# Designing a nanobody against an M15 family peptidase

The site on this M15 family peptidase from Enterobacteriaceae mixes aromatic and aliphatic side chains with charged and polar groups, many of them on loops. The chemical problem for the binder, a 120-residue nanobody (VHH), is to cover the oily surfaces without burying polar groups that have no partner. All structures and outcomes here are computational predictions, with no experimental measurement behind them.

Target sequence: MSSYSYNHPLFGYVTYETAHTPAIFGDDITFTSGFNTDELSMIHIPQLAGITNFVSTIYFHNKAHNQLLSAFMEIENEGLLHHITNFNSVFNMRLRRPTNGKFSTLPSNHSFGIAIDINQGDGQNGISSAPLAPIFLKYGFGWGNSFTSPDPMHYEVNQFL

Starting nanobody: QVQLQESGGGLVQAGGSLRLSCAASGRTFSILAMAWFRQTPGKEREFVAAIDAGSGETLYADSVKGRLTISRGNAKNTVSLQMNVLKPDDTAVYYCAAKAFKPPSSVFYWGQGTQVTVSS

Modelled complex:
Amino acid sequence: MSSYSYNHPLFGYVTYETAHTPAIFGDDITFTSGFNTDELSMIHIPQLAGITNFVSTIYFHNKAHNQLLSAFMEIENEGLLHHITNFNSVFNMRLRRPTNGKFSTLPSNHSFGIAIDINQGDGQNGISSAPLAPIFLKYGFGWGNSFTSPDPMHYEVNQFL
Amino acid sequence: QVQLQESGGGLVQAGGSLRLSCAASGRTFSILAMAWFRQTPGKEREFVAAIDAGSGETLYADSVKGRLTISRGNAKNTVSLQMNVLKPDDTAVYYCAAKAFKPPSSVFYWGQGTQVTVSS
Repeated sequence: MSSYSYNHPLFGYVTYETAHTPAIFGDDITFTSGFNTDELSMIHIPQLAGITNFVSTIYFHNKAHNQLLSAFMEIENEGLLHHITNFNSVFNMRLRRPTNGKFSTLPSNHSFGIAIDINQGDGQNGISSAPLAPIFLKYGFGWGNSFTSPDPMHYEVNQFL
Repeated sequence: QVQLQESGGGLVQAGGSLRLSCAASGRTFSILAMAWFRQTPGKEREFVAAIDAGSGETLYADSVKGRLTISRGNAKNTVSLQMNVLKPDDTAVYYCAAKAFKPPSSVFYWGQGTQVTVSS
């Protein structure tokens, strides 16, 4: 069992543990202070019901439910749902994947219920989600395409609205 | 709680194919990822393949890369393992697993296993 800490832009000082169990997409973590999974609850996103095999109901941060739902409503109202071919589970309590052979000790933002991945597996790292980006930005999300190491599938809450 | 039921195992000749299936029931909305492991007698369970429940991102053990393919099944809450160009070394009990959120942590649920036997 290893213990870590860092400062998150939205949540402040956070501590967590990992046993480095067999990783499926990164090592699993459990938060120990500064963030509590009670901050997450289930949200149903009707627009996803025909798109995913497992889930149109996901864990997402309580403070961001309305902004997420508003984004999907606008995507639907603008006739843009067809740009969504795949949707990743938003919540997954794990460390970030290794980079350049170095293991990360930082949690994925999916661990806080504030991140989503759209169109992974499109052969272009999710760039096919790009038509949706202006709507997500309007509702307080950042687009991973703007990261120093671009991740076009990735969207995450920058500001609670 | 999540329950898992594997199917599709059996006897096949070397070079042949099988398709395994795993159906999840119970609190399936809590599933974050699904995976296949395998075990031969006297050895520890060995990771085979995994798929993220939302994105469909896949991960494979090196020993099966290019021969085995994990995918979402046709039915809700189902994953499949397409097994091609089977070798006697692939003989094992294959277990479906699900990583699920059970507050405050993540846990694994396991199926009962299905036997795959590859004859030379």

Numbering runs sequentially along each chain and follows no antibody scheme. Every replacement is in the binder, whose three recognition loops are CDR1, CDR2 and CDR3. Each variant is made from, and compared with, the best design so far, called the template.

## Variant 1

What does A35L/G54D/P104L, a replacement in each CDR, do to the starting design?

Prediction: Binding is reduced. Binder Ala35 only grazes target Ile24, Gly54 lies near target Phe87, Asn88 and Ser89, and Pro104 brushes target Thr30, Thr37 and Met93. The variant has no reliable pose. Added bulk or altered loop shape could be responsible, since glycine and proline both have unusual backbone preferences.

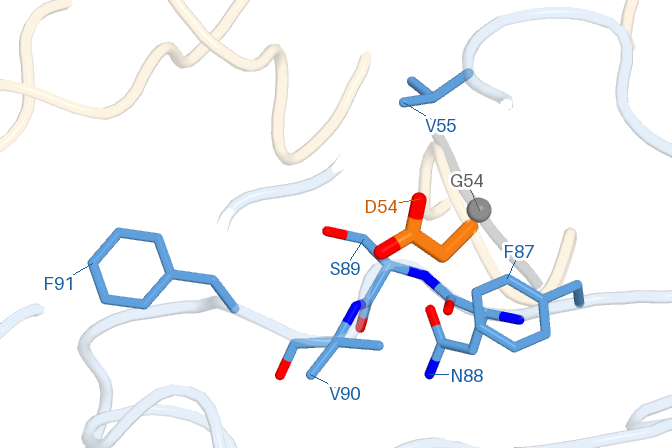
G54D, with the variant laid onto the earlier pose near target Phe87, Asn88 and Ser89; the old side chain is gray, the new one orange and target residues blue. Throughout, dashed lines are the polar contacts of just the one model drawn; only those that persist from model to model count as bonds in the text.

## Variant 2

How does S55Y/F101W, in CDR2 and CDR3, compare?

Prediction: It is inferior by the score. Binder Ser55 pairs backbones with target Phe87, rests on Asn88 and hydrogen-bonds to Gln120. Binder Phe101 sits against target Thr37, Tyr59, Phe91 and Met93. Larger side chains may crowd these occupied spots, though the variant's placement is too uncertain to tell.

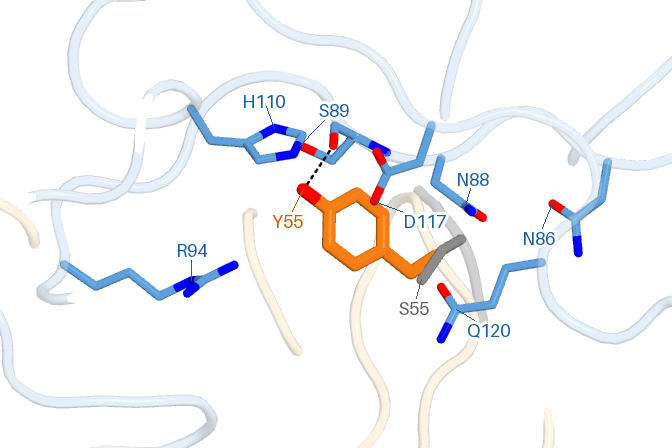
S55Y near target Asn86, Asn88, Ser89 and Gln120.

## Variant 3

What follows from A33N/D52T, in CDR1 and CDR2?

Prediction: Binding is reduced. Binder Ala33 and Asp52 both lie against target Phe25, and no dependable pose emerges once they are replaced. An amide in place of alanine's methyl, or threonine's branch near the backbone, may fit poorly beside that ring.

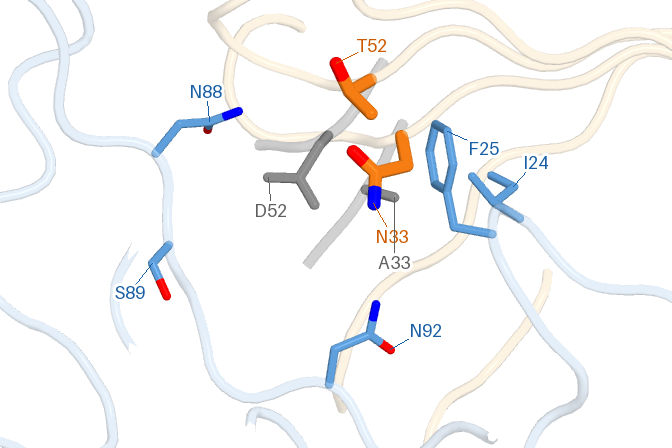
D52T and A33N near target Ile24, Phe25 and Asn92.

## Variant 4

What happens with leucine in both CDR2 and CDR3, as D52L/F101L?

Prediction: The template is superior by the score. Leucine might seem a natural neighbor for target Phe25 at binder position 52, and for target Tyr59 and Phe91 at position 101. Yet the complex cannot be modelled with confidence, suggesting that hydrophobicity alone is not enough.

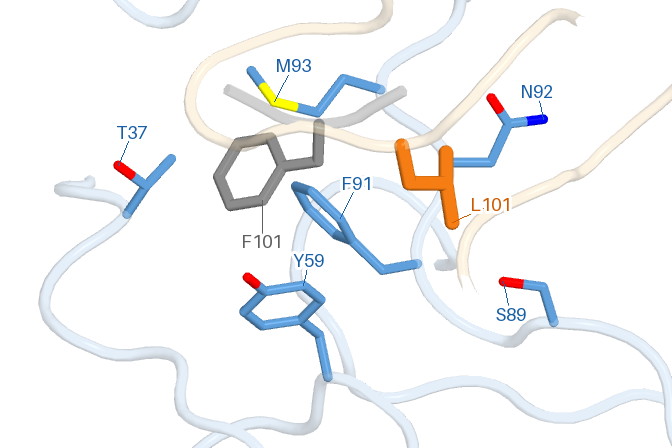
F101L among target Thr37, Tyr59, Phe91 and Met93.

## Variant 5

How does the conservative pair D52E/F101Y fare?

Prediction: Binding is reduced. Glutamate lengthens the binder's acid beside target Phe25, while tyrosine adds a hydroxyl to the ring that meets target Tyr59, Phe91 and Met93. No convincing pose results, so the contacts cannot show which addition is costly.

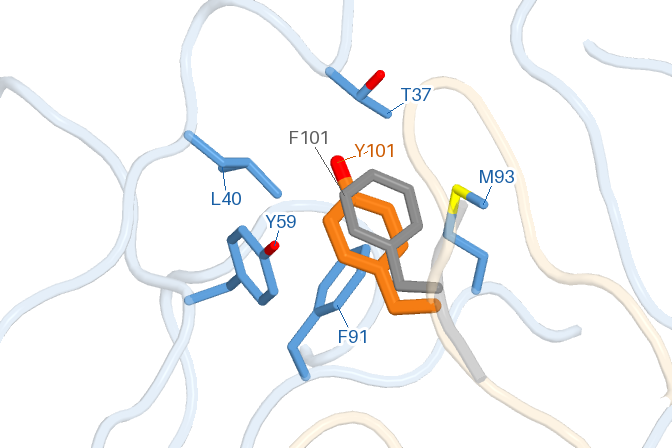
F101Y near target Thr37, Leu40, Tyr59 and Phe91.

## Variant 6

What is the effect of D52N/F101T/F108Y, in CDR2 and CDR3?

Prediction: Binding is improved. Binder position 108 trades packing on target Ile24 for a hydrogen bond to target Asp28, which tyrosine can donate and phenylalanine cannot. The smaller Thr101 lies against target Phe91, Asn92 and Met93, and binder Pro103 now covers target Thr37, Tyr59 and Phe91. Uncharged Asn52 leaves target Phe25 and just reaches Ser89.

The gain comes although binder Leu32 loses target Phe91 and binder Glu57 loses its salt bridge to target Arg97. CDR3 may simply seat better, but no single replacement can be credited. All three enter the template.

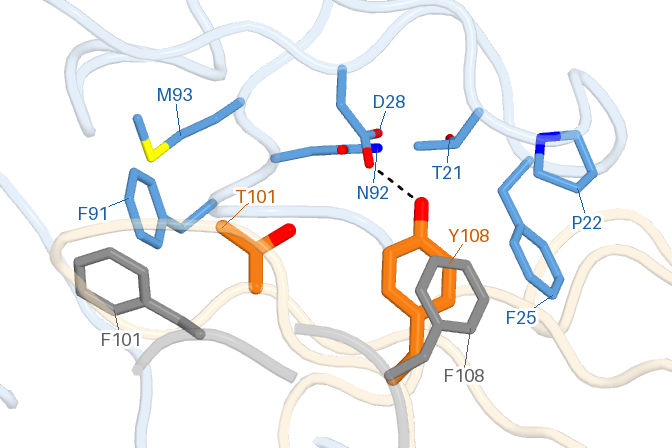
F101T and F108Y with target Asp28, Phe91, Asn92 and Met93.

## Variant 7

What does I31V/K102I, in CDR1 and CDR3, do?

Prediction: Binding is essentially unchanged. Binder position 31 gives up a faint contact with target Phe54. Lys102 rests on target Tyr59, whereas Ile102 only skims Tyr59 and Phe91. The backbone of binder Gly54 gains a hydrogen bond to target Asn86, with no net benefit. The template stays.

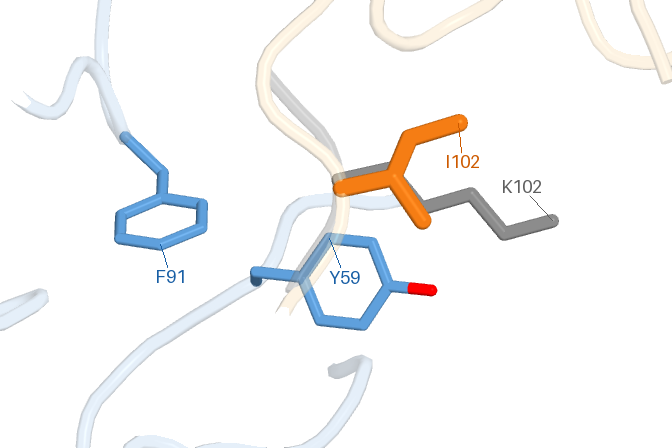
K102I beside target Tyr59 and Phe91.

## Variant 8

How does R27H/K102R, in the same two loops, compare?

Prediction: The two designs are about level by the score. Neither arginine nor histidine at binder position 27 holds a steady target contact. Arg102 merely brushes target Tyr59 and Phe91, and binder Phe29 leaves target Met42. Position 102 appears tolerant, with or without a charge. The template is kept.

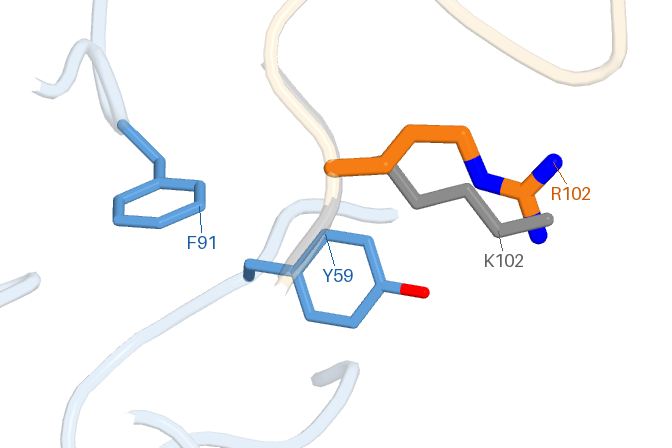
K102R beside target Tyr59 and Phe91.

## Variant 9

What follows from L59F/Y108I, in CDR2 and CDR3?

Prediction: Binding is greatly reduced. Binder Leu59 has no lasting target contact in this template, but Tyr108 hydrogen-bonds to target Asp28, as isoleucine's side chain cannot. That loss plausibly helps explain the lack of a credible pose, although the larger Phe59 may also interfere.

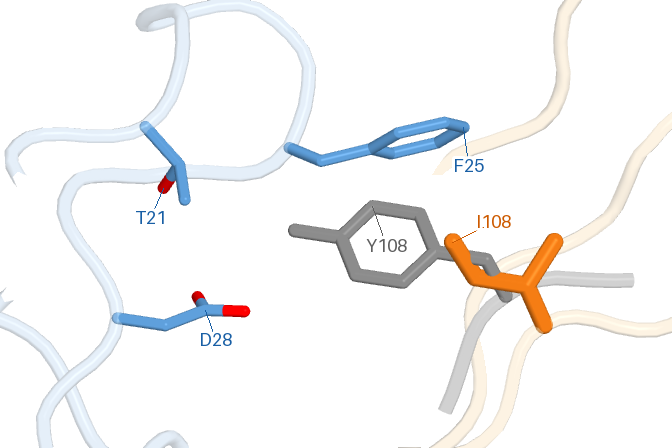
Y108I near target Thr21, Phe25 and Asp28.

## Variant 10

How does T101I/Y108W, both in CDR3, fare?

Prediction: It is inferior by the score, and its pose is unresolved. Isoleucine swaps the hydroxyl of binder Thr101 for extra hydrocarbon beside target Phe91, Asn92 and Met93. Tryptophan can donate a hydrogen bond, but its geometry may not reproduce the one from binder Tyr108 to target Asp28.

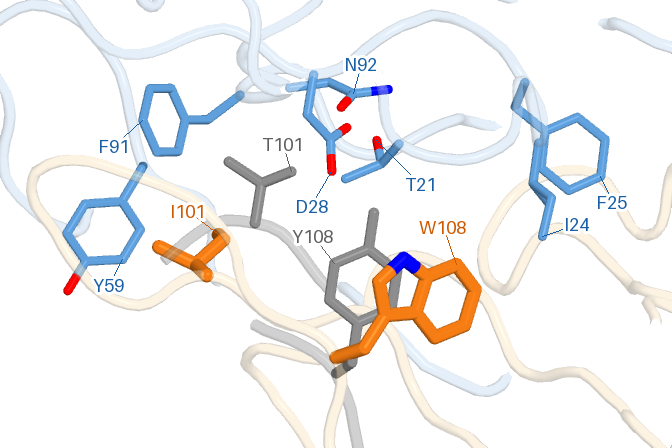
T101I and Y108W near target Asp28, Tyr59, Phe91 and Asn92.

## Variant 11

What happens when T101I joins two CDR1 replacements, as T28R/S30Q/T101I?

Prediction: Binding is reduced. Binder Thr28 hardly reaches target Phe54, and Ser30 has no steady partner, so Thr101 is the only well-engaged residue replaced. Again no trustworthy pose is found. Suspicion falls on Ile101, shared with variant 10, though it is never tested alone.

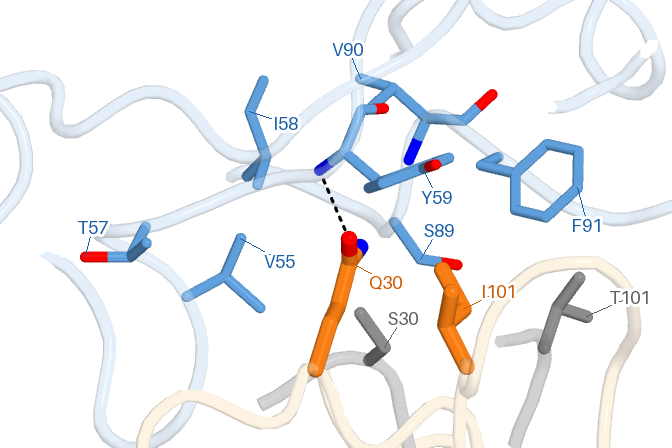
T101I and S30Q near target Thr57, Tyr59 and Phe91.

## Variant 12

What is the effect of S30K/K99A, in CDR1 and CDR3?

Prediction: The variant is far inferior by the score and cannot be placed reliably. Binder Lys99 forms a salt bridge with target Asp28, which alanine cannot keep. A lysine at binder position 30, previously out of steady contact, does not compensate. The location of the positive charge probably matters more than the net charge.

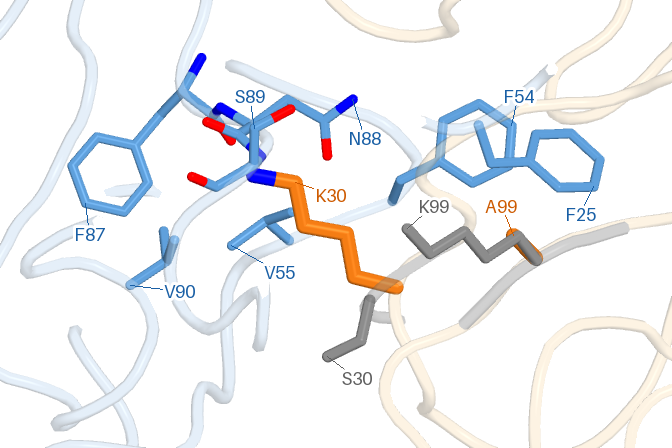
K99A and S30K, with the variant laid onto the earlier pose near target Phe25, Phe54 and Ser89.

## Variant 13

How does L32P/M34L/Y108T, in CDR1 and CDR3, compare?

Prediction: Binding is reduced, with no clear pose. Binder Leu32 lies against target Asn92, while Met34 has no stable contact. Proline removes a backbone NH and may distort CDR1. Thr108 keeps a hydroxyl but is probably too short to reach target Asp28 as tyrosine does.

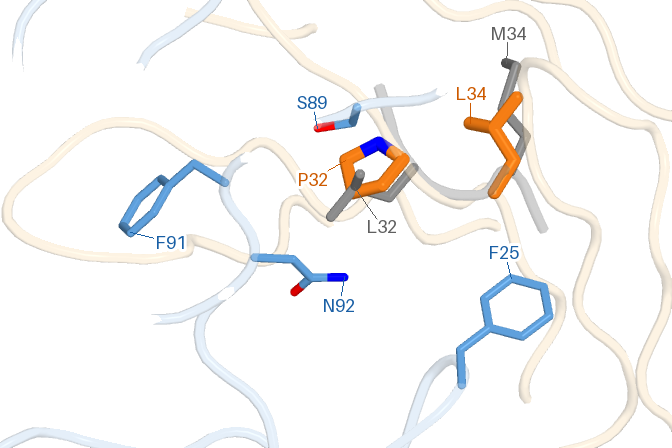
L32P and M34L near target Phe25, Ser89, Phe91 and Asn92.

## Variant 14

What does S55G/S106T, in CDR2 and CDR3, do?

Prediction: The variant is superior by the score. Binder position 55 loses its contact with target Gln120, but its neighbors engage: Asn52 hydrogen-bonds to Gln120, the Gly54 backbone to target Asn86, and Glu57 regains its salt bridge to target Arg97. Glycine may let the turn settle.

Binder Ser106 only grazes target Asp28 and Met93, whereas Thr106, with its extra methyl, packs against Asp28. Meanwhile binder Thr101 leaves target Asn92 and Pro103 leaves target Thr37. Both replacements are carried forward, their separate contributions unknown.

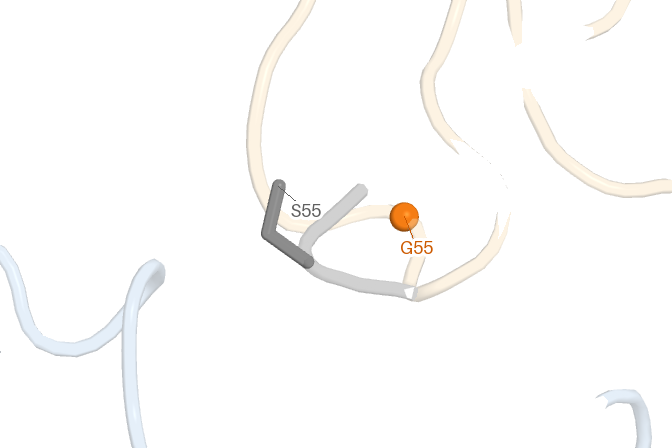
S55G, with the old binder laid onto the new pose and no target residue close enough to be drawn.

## Variant 15

What follows from G56S/Y108W, in CDR2 and CDR3?

Prediction: Binding is sharply reduced. In this template, binder Gly56 lightly touches target Asn86, Gln120 and Gly121, and Tyr108 lightly touches target Ile24 and Asp28. Such faint contacts do not explain why a confident pose is lacking. Serine may strain the turn, and Trp108 now appears in a second inferior variant.

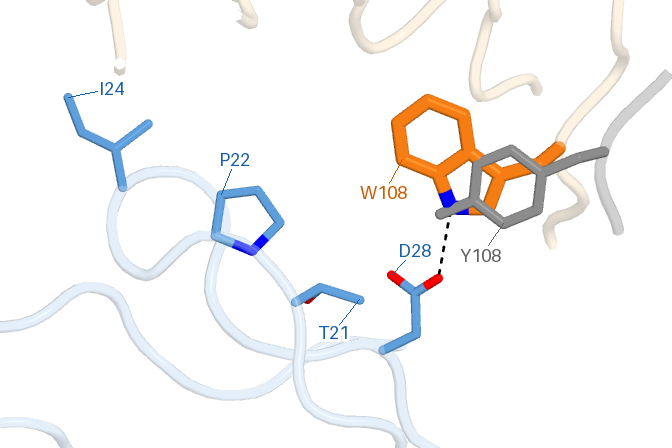
Y108W near target Thr21, Pro22, Ile24 and Asp28.

## Variant 16

How does L32I/P103L, in CDR1 and CDR3, fare?

Prediction: Binding is improved. Binder Pro103 rests only on target Tyr59, but Leu103 spreads across Thr37, Leu40, Tyr59 and Phe91, a largely nonpolar patch suited to its branched hydrocarbon. Binder Ile32 keeps the contact with target Asn92 and adds a backbone hydrogen bond to Ser89.

Elsewhere, binder Ala35 meets target Ile24, Lys99 hydrogen-bonds to target Asn92, and Thr101 reaches target Tyr59. Both loops seem to fit more closely, and the pair joins the template.

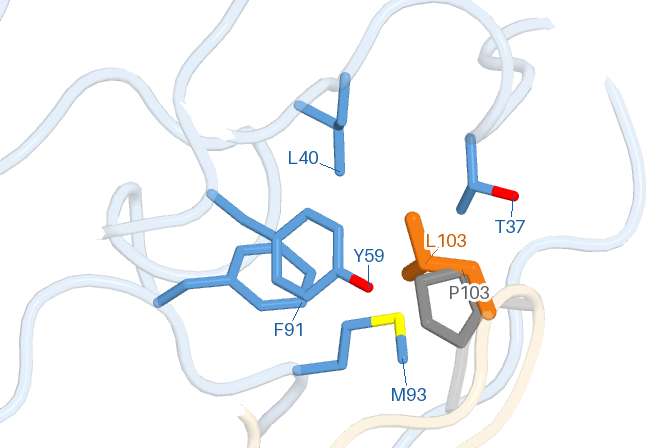
P103L against target Thr37, Leu40, Tyr59 and Phe91.

## Variant 17

What is the effect of A50K/L59V/Y108R, in CDR2 and CDR3?

Prediction: Binding is greatly reduced. Binder Tyr108 packs against target Ile24 and Asp28 and hydrogen-bonds to the latter. Arg108 instead forms a salt bridge with Asp28 and lies on target Thr21 and Phe25.

Binder Lys50 shifts from target Phe25 to Ile24, Val59 loses contact, and Asn52 and Glu57 also leave Phe25. Binder Ala35 moves from Ile24 to Phe25, while framework Phe37 and Phe47 pick up Phe25 and Ile24, respectively. The new salt bridge apparently cannot pay for dismantling CDR2's grip on the ring, or for putting a charge beside an oily residue.

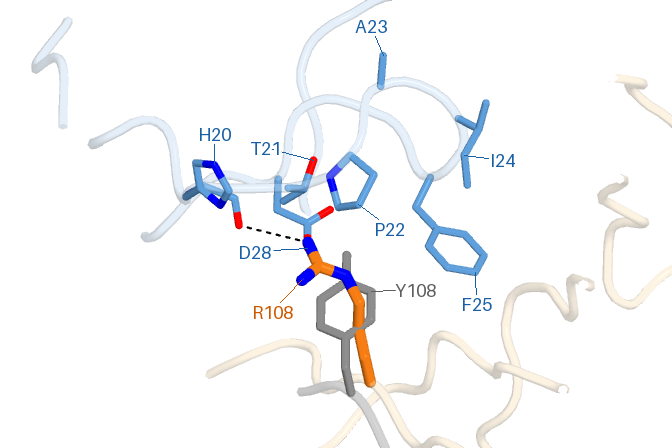
Y108R near target Thr21, Ile24, Phe25 and Asp28.

## Variant 18

How does T101Y/T106S, both in CDR3, compare?

Prediction: The template is far superior by the score. Binder Tyr101 meets target Tyr59 and Phe91 just as threonine does, while Ser106 keeps only a light touch on target Asp28. Binder Ala53 gains target Phe54, and Leu59 loses target Phe25. These modest shifts do not explain so large a drop, though a ring at position 101 may strain the loop.

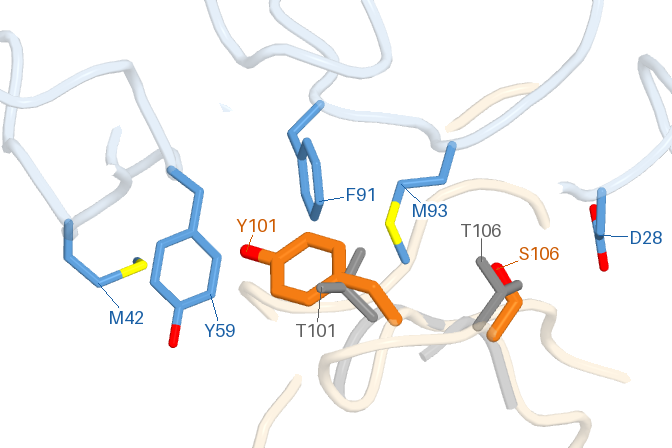
T101Y and T106S near target Asp28, Tyr59, Phe91 and Met93.

## The resulting design

Variant 16 is the best overall, carrying L32I/D52N/S55G/F101T/P103L/S106T/F108Y. Its predicted binding is greatly improved over the start, and its interface is modelled with confidence.

Final nanobody: QVQLQESGGGLVQAGGSLRLSCAASGRTFSIIAMAWFRQTPGKEREFVAAINAGGGETLYADSVKGRLTISRGNAKNTVSLQMNVLKPDDTAVYYCAAKATKLPSTVYYWGQGTQVTVSS

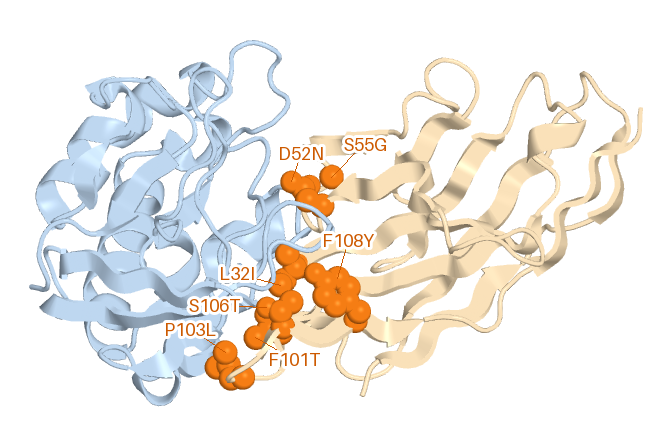
The whole final complex, with the target pale blue, the binder pale orange and side chains that differ from the start as orange spheres.

## What this target wants

The predictions favor covering two hydrophobic patches. Target Phe25 is surrounded by binder Ala33, Ala50, Asn52, Glu57 and Leu59, with neighboring Ile24 met by binder Ala35, Phe37, Lys99 and Tyr108. Target Tyr59 and Phe91 take a small threonine at binder position 101 and a leucine at 103, which also reaches target Thr37 and Leu40.

The favored polar partners are specific. Target Asp28 takes a positive charge from binder Lys99, a hydrogen bond from Tyr108 and packing from Thr106. Binder Asn52 and Glu57 hydrogen-bond to target Gln120, and Glu57 pairs with target Arg97. The backbones of binder Ile32 and Gly56 bond to target Ser89 and Asn88, respectively.

Binder positions 27, 31 and 102 appear tolerant. The predictions argue against enlarging Thr101, replacing Lys99 or Tyr108, putting proline at 32 or lysine at 50, and adding side chains to the glycines at 54 to 56. Because every variant combines replacements, these preferences remain inferences from the combinations tested.